# Substitutions at an antibody interface with a methyltransferase DNA-binding domain

The starting design was an antibody Fv of 227 residues, modelled against a methylated-DNA-[protein]-cysteine S-methyltransferase DNA binding domain-containing protein from Pseudomonadota. Nothing was measured in the laboratory; all structures and outcomes came from computational prediction. Residues are numbered sequentially along each chain, not by an antibody scheme.

Target sequence: MTTEEWHIRAERMITDCIGQGRCITYADLAEAACIPAPHRIHQLTIWLEDLMERDHGLGQPLRAAVVVSRTSGIPARGFFEKLDALGPEDDADPATRHQRLLAQLIPG

Starting design: VH: QITLKESGPTLVKPTQTLTLTCTVSGFSLTSNNVNWIRQPPGKALEWLGVIQLNGNTKYNAAFMSRLTITKDNSKNQVVLTMNNMDPVDTATYYCARDNPEGTSFSFDYWGQGTLVTVSS VL: DIQMTQSPSSLSASVGDRVTITCKASQDIREELAWYQQKPGKAPKLLIYDADTRATGVPDRFSGSGYGTDFTFTISSLQPEDIATYFCQQGRRLPLTFGQGTKLEIK

In silico complex, binder last:
């Protein structure tokens, strides 16, 4: 599997998760996208940051917000660091910030 | 700087209830999970349970019937309560923070640990 | 429960040596494995998480690799301060479980 091919599968899986109103873990997404070894999770997080830049640049909701850590149910710390770099800081706790972002992606 | 520190009794009699307090500094309990892990002398570490940032708990099934983890976010305290202590529960008890960079369970900061001896 | 088996249980090496420790899970854990260093009388220190990612501030002589059930931890050039017990931990399924440890000594 090439890097470009797994990007397509990952983006498709994220779109499916949004349409179903659900989140997906980093490990499940990496497996579903068939990200090649080594450094599967690191490759995914780099691509998710690129996805955040693309969505932000188009004025669209950040689709990467549906990818969450199994342990916390919210994105990993690197997501919030990237989020801060893209725009004004938000003083709310990460769970509250995450819910606001999900509300833009998943109506209800 | 990030620190965790366990406090409580070091000697407990069989059948008594152990209460340990983990006091944290340098991070918020509203944005981080905290775990309890113990190490019996000369043996491997045993995970006891976690209290998550939203207050939800998960426990090791082997201890679930006698284990409770609670927290007070404003006091920066996580409390372990373990009922009906037995000499086999003698161990060093640690609290540890979930690694916020990880996507699965791993623990980036640990307290120094406290040895709890269960004996008559 | 997922059992974690380390090999060897102890080893002795010289400063500058490459040291390799292995960890085997009884079930598939993908890349959901961490490595810790514990010095006598001290708390564990996280070195590697997600099988191959170094924790912040960890020197690059420490590395990890593996996927599924078989994992390797390597110190590329052993330093005197690396005397410790090293152990792995799986983070995929509850209860979280740890390897029994590998005691590393310097000749």
């Amino acid at each position: 599997m090439t890097t470009e091919e797994w990007h397509i599968r990952a983006e498709r899986m994220i779109t499916d998760c949004i349409g179903q109103g659900r989140c997906i873990t980093y490990a499940d997404l990496a497996e579903a996208a068939c990200i090649p070894a080594p450094h599967r999770i690191h490759q995914l997080t780099i691509w998710l940051e690129d996805l955040m830049e693309r969505d932000h640049g188009l004025g669209q909701p950040l689709r990467a917000a549906v990818v969450v850590s199994r342990t916390s149910g919210i994105p990993a710390r690197g997501f919030f660091e990237k989020l801060d770099a893209l725009g004004p800081e938000d003083d709310a706790d990460p769970a509250t910030r995450h819910q606001r972002l999900l509300a833009q992606l998943i109506p209800g | 700087q990030i620190t965790l520190k366990e406090s409580g009794p070091t000697l407990v009699k069989p059948t008594q209830t152990l209460t340990l307090t983990c006091t944290v500094s340098g991070f918020s309990l509203t944005s981080n999970n905290v775990n309890w892990i113990r190490q019996p002398p000369g043996k491997a570490l045993e995970w006891l349970g976690v209290i998550q940032l939203n207050g939800n708990t998960k426990y090791n099934a082997a201890f679930m019937s006698r284990l409770t983890i609670t927290k007070d976010n404003s006091k920066n305290q996580v409390v372990l309560t373990m009922n009906n202590m037995d000499p086999v529960d003698t161990a060093t008890y640690y609290c540890a923070r979930d690694n916020p960079e990880g996507t699965s369970f791993s623990f980036d900061y640990w307290g120094q640990g406290t040895l709890v001896t269960v004996s008559s | 429960d997922i059992q974690m088996t380390q090999s060897p249980s102890s080893l002795s090496a010289s400063v500058g040596d490459r040291v390799t420790i292995t960890c085997k899970a009884s079930q598939d854990i993908r890349e959901e494995l961490a490595w810790y260093q514990q010095k006598p009388g001290k708390a564990p220190k996280l070195l590697i998480y997600d099988a191959d990612t170094r924790a912040t501030g960890v020197p690059d002589r420490f590395s990890g690799s593996g996927y599924g059930t078989d994992f390797t931890f390597t110190i590329s050039s052993l330093q005197p301060e690396d005397i410790a017990t090293y152990f792995c931990q799986q983070g995929r399924r509850l209860p979280l479980t740890f390897g029994q440890g590998t005691k590393l000594e310097i000749k």

Heavy-chain CDR-H3 lay against target Tyr26, Thr71 and Arg77, while CDR-H1 and CDR-H2 met the loop carrying target Thr71 and Ser72. The light chain covered a highly charged patch. Light-chain Arg30 formed salt bridges with target Asp28 and Glu31, light-chain Glu32 paired with target Arg70, and light-chain Asp52 hydrogen-bonded to target His39.

## CDR-H3 and the surrounding loops

With heavy-chain E101Y, the design was predicted to bind better. The original CDR-H3 glutamate had formed a salt bridge with target Arg77 but sat near the like-charged target Glu81. Tyrosine packed against both helical residues and hydrogen-bonded to Glu81, plausibly turning repulsion into attraction. Light-chain Glu31 also gained a salt bridge, and light-chain Tyr67 a hydrogen bond, with target Arg40. This mutant became the running best.

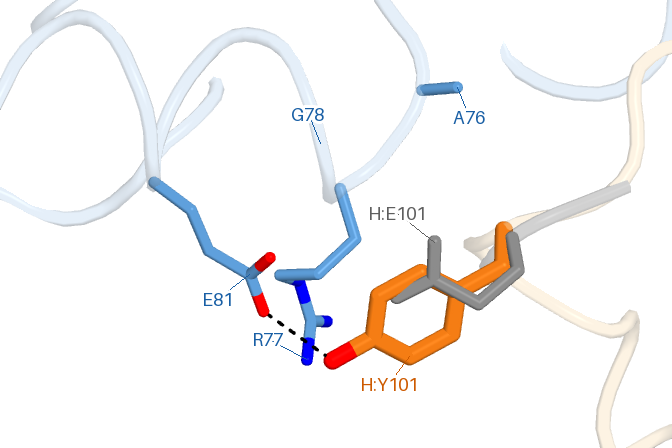
Heavy-chain E101Y, with the old side chain in gray, the new one in orange, and target Ala76, Arg77, Gly78 and Glu81 in blue. Only one of the repeated predictions is pictured each time, with dashes for its possible hydrogen bonds; the text counts only contacts that most of the models share.

The heavy-chain F105S mutant was predicted to bind far worse. Phenylalanine in CDR-H3 had rested against target Thr71, and the mutant could not be placed reliably. A small, polar serine probably could not replace the ring's packing surface.

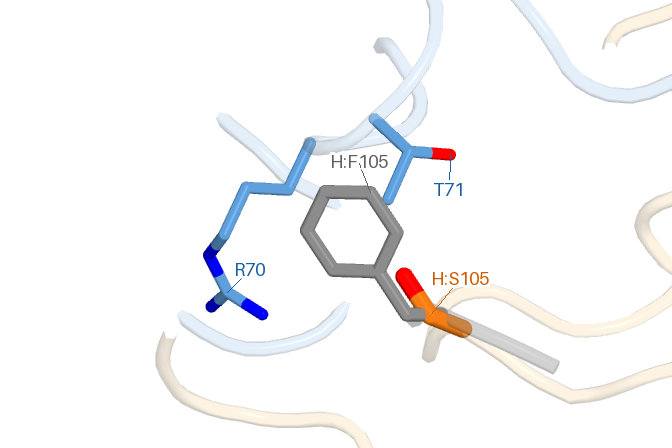
Heavy-chain F105S beside target Arg70 and Thr71.

Heavy-chain S104R/light-chain E31R gave much worse predicted binding. The serine had only grazed target Thr71, whereas the CDR-L1 glutamate had paired with target Arg40 and contacted Ile41. No dependable complex emerged. Charge reversal beside Arg40 or crowding near Thr71 could have been responsible.

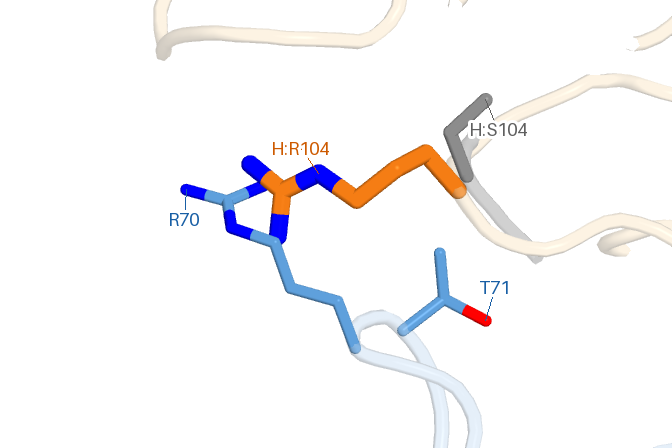
Heavy-chain S104R, laid onto the earlier design's pose, with target Arg70 and Thr71.

Combining heavy-chain L53Y/light-chain R92Y also yielded a mutant predicted to bind far worse. The CDR-H2 leucine had nestled against target Ser72 and Ile74, and the CDR-L3 arginine had scarcely reached target Arg70. Tyrosine may have been too bulky for the leucine's site, but the mutant's position was uncertain and neither substitution was tried alone.

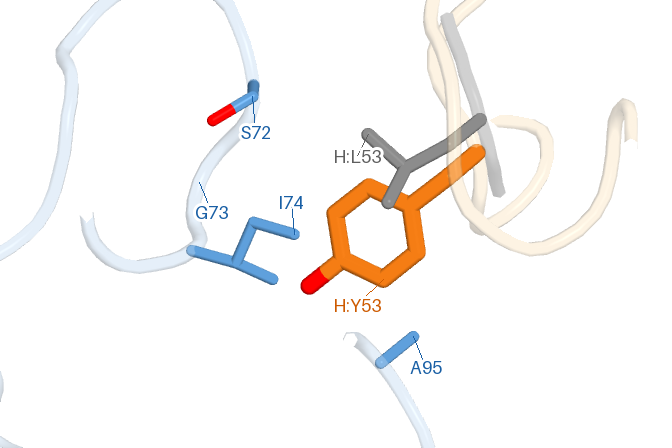
Heavy-chain L53Y near target Ser72, Gly73, Ile74 and Ala95.

For heavy-chain T30K/R97S, predicted binding fell steeply. Heavy-chain Thr30 had brushed target Asp93 and Ala95, and heavy-chain Arg97 had lain close to target Arg77. Removing that like-charge pairing might have seemed helpful, yet no well-defined complex remained. The contacts did not explain the loss.

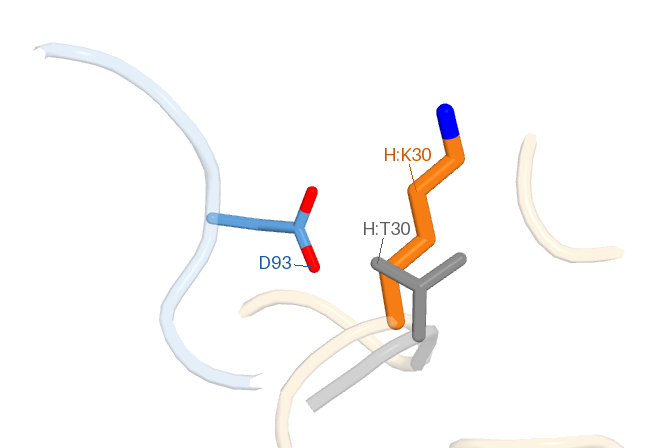
Heavy-chain T30K beside target Asp93.

## Around target Arg77

Heavy-chain P100D was predicted to bind worse than the running best. The new CDR-H3 aspartate kept the backbone hydrogen bond and packing with target Arg77, added another bond to its backbone and touched target Ala76, but formed no salt bridge. Proline's rigidity may have been worth more than the added contacts.

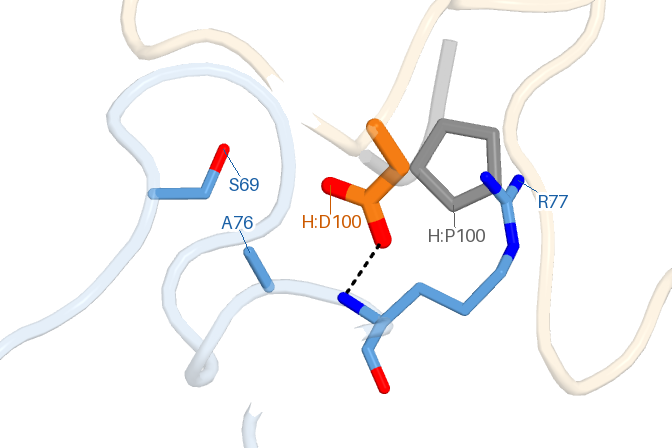
Heavy-chain P100D with target Ser69, Ala76 and Arg77.

Heavy-chain N32D/light-chain R93S improved predicted binding, and both substitutions were carried forward. The CDR-H1 asparagine had only skimmed target Arg77; the similarly sized aspartate formed a salt bridge, giving Arg77 an acidic partner again. Light-chain position 93 had no persistent target contact before or after. The bridge was therefore the likelier cause, although it was not isolated.

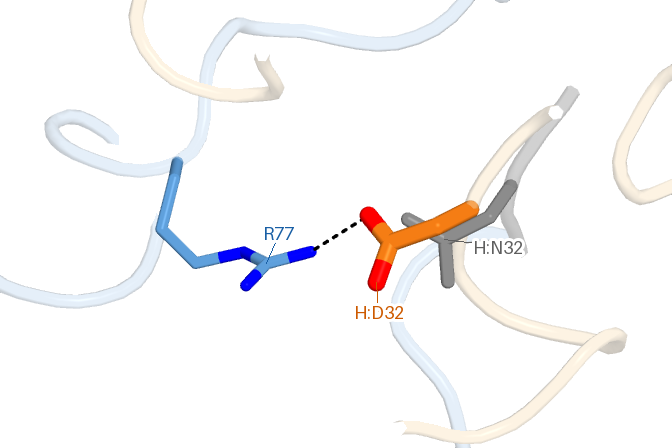
Heavy-chain N32D beside target Arg77.

The heavy-chain Y101D/light-chain D50V mutant was predicted to bind far worse. The new aspartate paired with target Arg77, but heavy-chain Asp32 lost its own bridge to that residue, and the contacts with target Glu81 disappeared. In CDR-L2, valine lost a marginal contact with target Ile41. The two heavy-chain acids may have competed for one arginine.

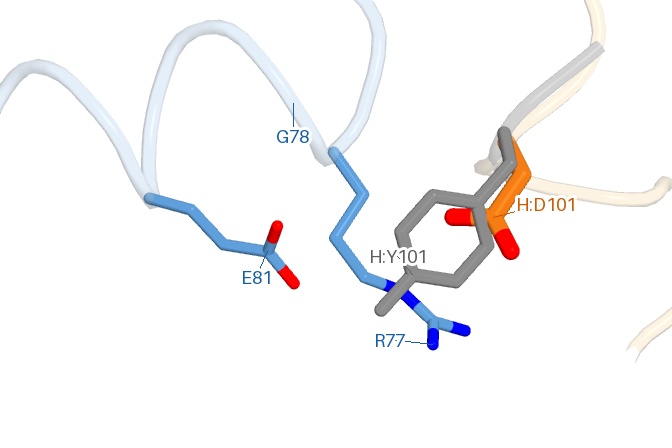
Heavy-chain Y101D with target Arg77, Gly78 and Glu81.

Heavy-chain Y101F, tried alone, worsened predicted binding. Phenylalanine lay against target Arg77, Gly78 and Glu81 but could not hydrogen-bond to Glu81. Because the two side chains differ only by a hydroxyl, this suggested that the bond contributed beyond aromatic packing.

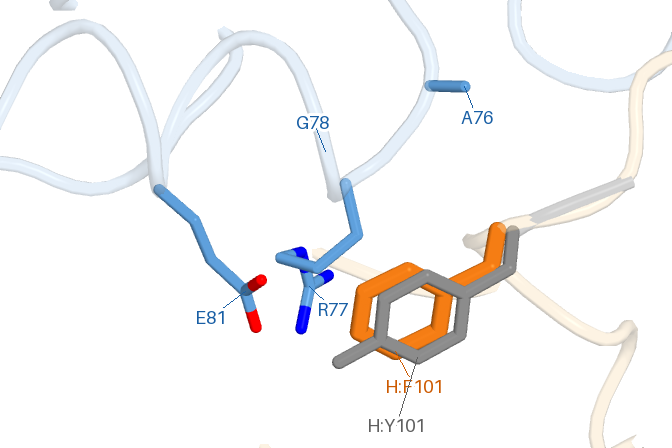
Heavy-chain Y101F with target Ala76, Arg77, Gly78 and Glu81.

With heavy-chain Y101V/light-chain R30D, the design was predicted to bind much worse, and its placement became unreliable. Valine lacked the ring and hydroxyl that had engaged target Arg77 and Glu81. In CDR-L1, aspartate put a negative charge where arginine had bridged target Asp28 and Glu31. Either change could have been costly.

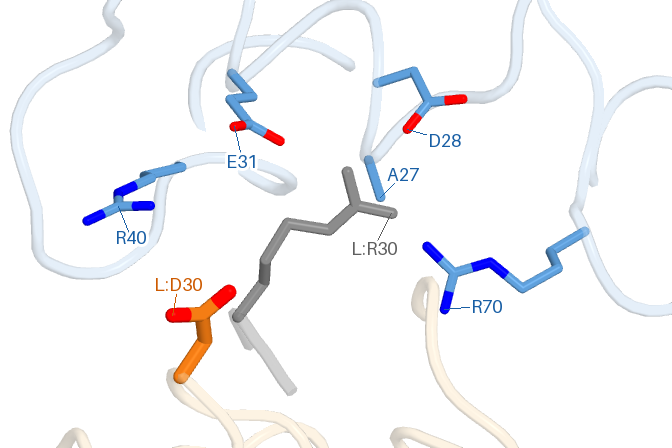
Light-chain R30D among target Ala27, Asp28, Glu31, Arg40 and Arg70.

Heavy-chain D32R sharply lowered predicted binding. It replaced the acidic partner of target Arg77 with another arginine, and no trustworthy arrangement was found. Loss of the salt bridge, compounded by repulsion, was the simplest reading.

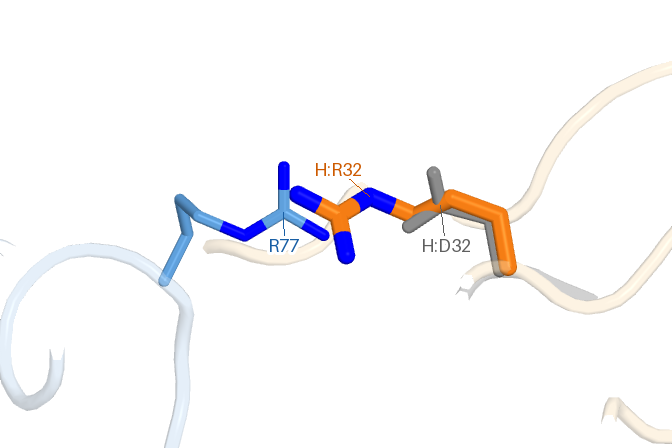
Heavy-chain D32R, laid onto the earlier design's pose, beside target Arg77.

## The target's Thr71 and His39 loops

The heavy-chain N33L/light-chain L94T mutant was predicted to bind better and became the running best. In CDR-H1, leucine traded a hydrogen bond to the backbone of target Thr71 for packing against Ser72, while light-chain position 94 still made no lasting contact. Heavy-chain Thr103 gained a backbone bond with target Arg70, and heavy-chain Leu53 shifted from target Ser72 to Ile74. Heavy-chain Gln52 lost its bond to target Thr71, and light-chain Arg30 its bridge to target Glu31. The interface appeared to have resettled, though neither substitution could be credited alone.

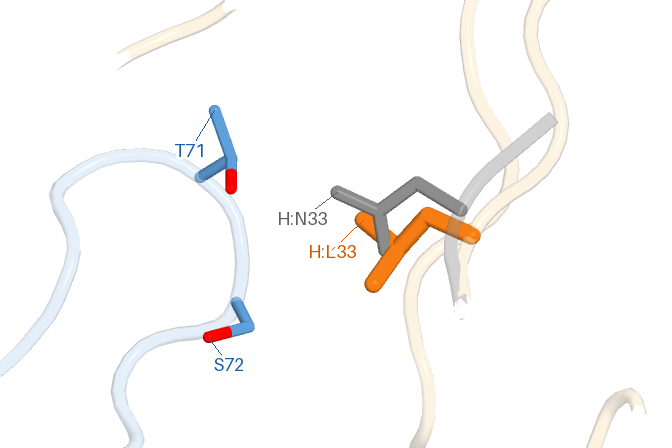
Heavy-chain N33L beside target Thr71 and Ser72.

Light-chain D52T was predicted to bind far worse. The CDR-L2 aspartate had packed against target His39 and hydrogen-bonded to both its side chain and backbone; threonine kept only the side-chain bond. Light-chain Glu32 also lost packing against target Ala27 and Arg70, although light-chain Arg30 regained its bridge to target Glu31. A carboxylate, with two accepting oxygens, seemed to suit this loop better than a hydroxyl.

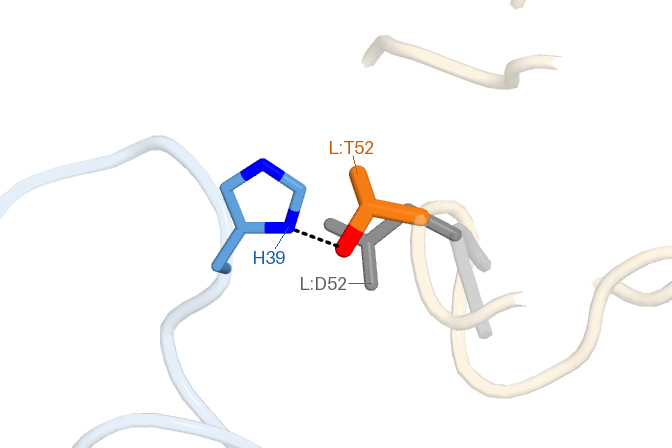
Light-chain D52T beside target His39.

Pairing heavy-chain Q52G/light-chain D52R made predicted binding much worse. The CDR-H2 glutamine had by then only a glancing contact with target Thr71, whereas the aspartate had held target His39. The mutant had no clear binding position. A long, positive arginine probably fitted poorly beside target His39 and Arg40, though glycine may also have loosened CDR-H2.

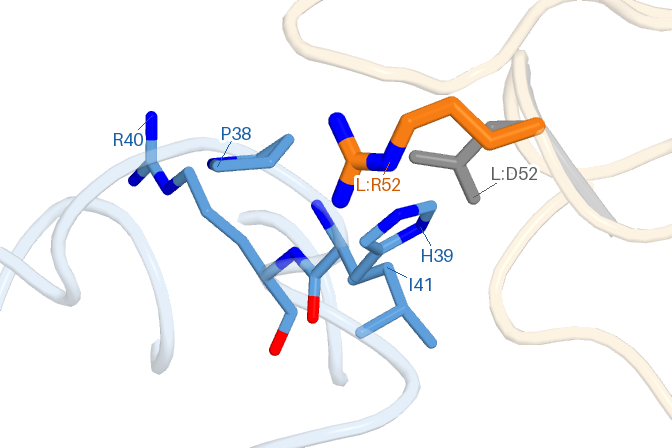
Light-chain D52R, laid onto the earlier design's pose, with target Pro38, His39, Arg40 and Ile41.

Light-chain L96V was predicted to bind better and was retained. Neither side chain at this CDR-L3 position contacted the target consistently, but heavy-chain Ser104 and Phe105 gained hydrogen bonds from their backbones to target Thr71. Light-chain Arg92 lost packing against target Arg70. The benefit was presumably indirect, perhaps because the smaller valine let CDR-H3 settle differently.

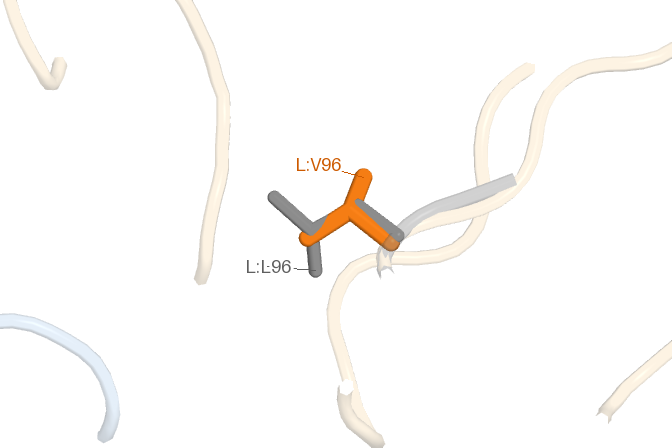
Light-chain L96V, with no target residue close enough to be drawn.

For heavy-chain T30A/light-chain D52S, predicted binding was far worse. Alanine gave up faint contacts with target Asp93 and Pro94. Serine, like threonine before it, kept only the side-chain bond to target His39, and the new CDR-H3 backbone bonds to target Thr71 vanished. The resemblance to light-chain D52T pointed to the missing aspartate, without excluding a cost from alanine.

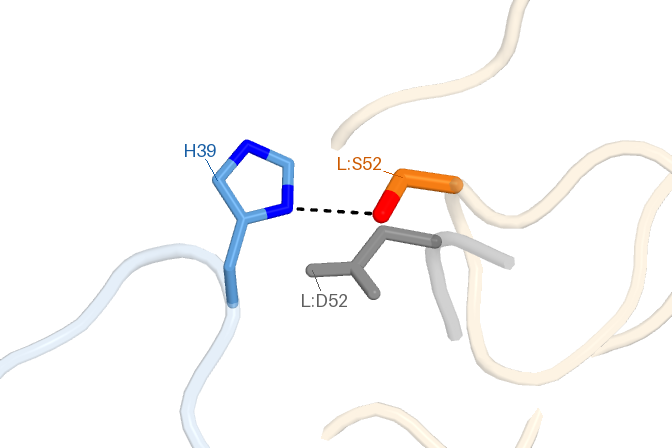
Light-chain D52S beside target His39.

## The helices bearing target Arg77 and Arg40

The heavy-chain Y101T mutant was predicted to bind worse. Threonine still touched target Arg77 but no longer engaged Glu81, and the backbone bonds from heavy-chain Ser104 and Phe105 to target Thr71 were lost. A hydroxyl apparently needed the reach of the tyrosine ring to be useful here.

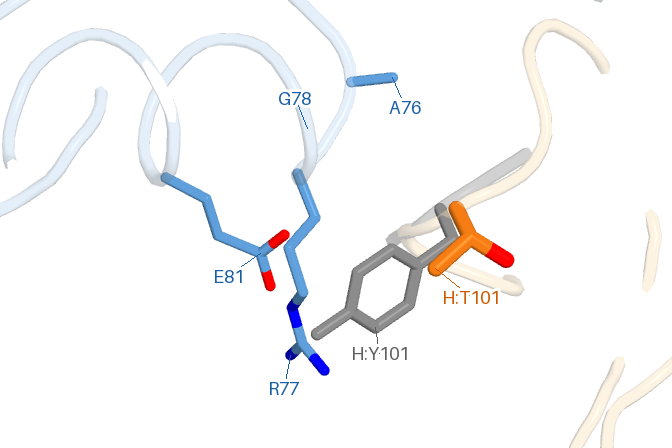
Heavy-chain Y101T with target Ala76, Arg77, Gly78 and Glu81.

Heavy-chain D32Y/light-chain E31Y gave far worse predicted binding. The heavy-chain tyrosine packed against and hydrogen-bonded to target Arg77. The light-chain tyrosine contacted target Ala27 and Ile41 and bonded to the Ala27 backbone. However, the salt bridges to target Arg77 and Arg40 were both gone, suggesting that neutral contacts did not make up for charge pairing at one or both sites.

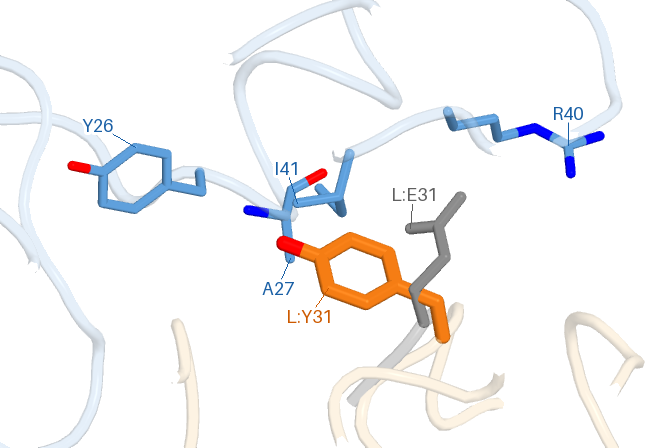
Light-chain E31Y among target Tyr26, Ala27, Arg40 and Ile41.

## The interface as a whole

The best design carried heavy-chain N32D/N33L/E101Y and light-chain R93S/L94T/L96V. It was predicted to bind far better than the starting design, and its interface was modelled with confidence.

Final design: VH: QITLKESGPTLVKPTQTLTLTCTVSGFSLTSDLVNWIRQPPGKALEWLGVIQLNGNTKYNAAFMSRLTITKDNSKNQVVLTMNNMDPVDTATYYCARDNPYGTSFSFDYWGQGTLVTVSS VL: DIQMTQSPSSLSASVGDRVTITCKASQDIREELAWYQQKPGKAPKLLIYDADTRATGVPDRFSGSGYGTDFTFTISSLQPEDIATYFCQQGRSTPVTFGQGTKLEIK

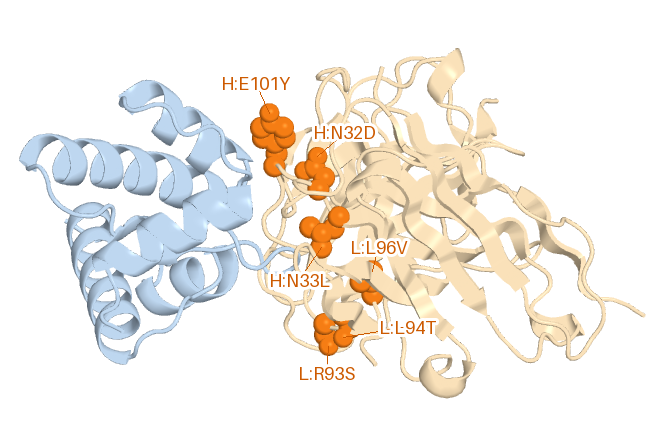
The whole final complex, with the target in pale blue, the binder in pale orange and side chains that differ from the start as orange spheres.

The predictions favored acidic partners for the target's arginines: heavy-chain Asp32 for Arg77 and, on evidence from paired substitutions only, light-chain Glu31 for Arg40. They favored tyrosine at heavy-chain position 101, spanning target Arg77 and Glu81 with ring and hydroxyl, and aspartate at light-chain position 52, holding target His39 by both side chain and backbone. Light-chain Arg30 supplied a positive partner for target Asp28.

Along the target's Thr71 loop, the preferred arrangement combined backbone hydrogen bonds with hydrophobic packing from heavy-chain Leu33, Leu53 and Phe105. Heavy-chain Pro100 and light-chain Val96 were also preferred, possibly for their effects on loop shape. The predictions argued against reversing salt-bridge charges, replacing light-chain Asp52 or heavy-chain Phe105 with a small hydroxyl-bearing residue, and removing the ring or hydroxyl of heavy-chain Tyr101.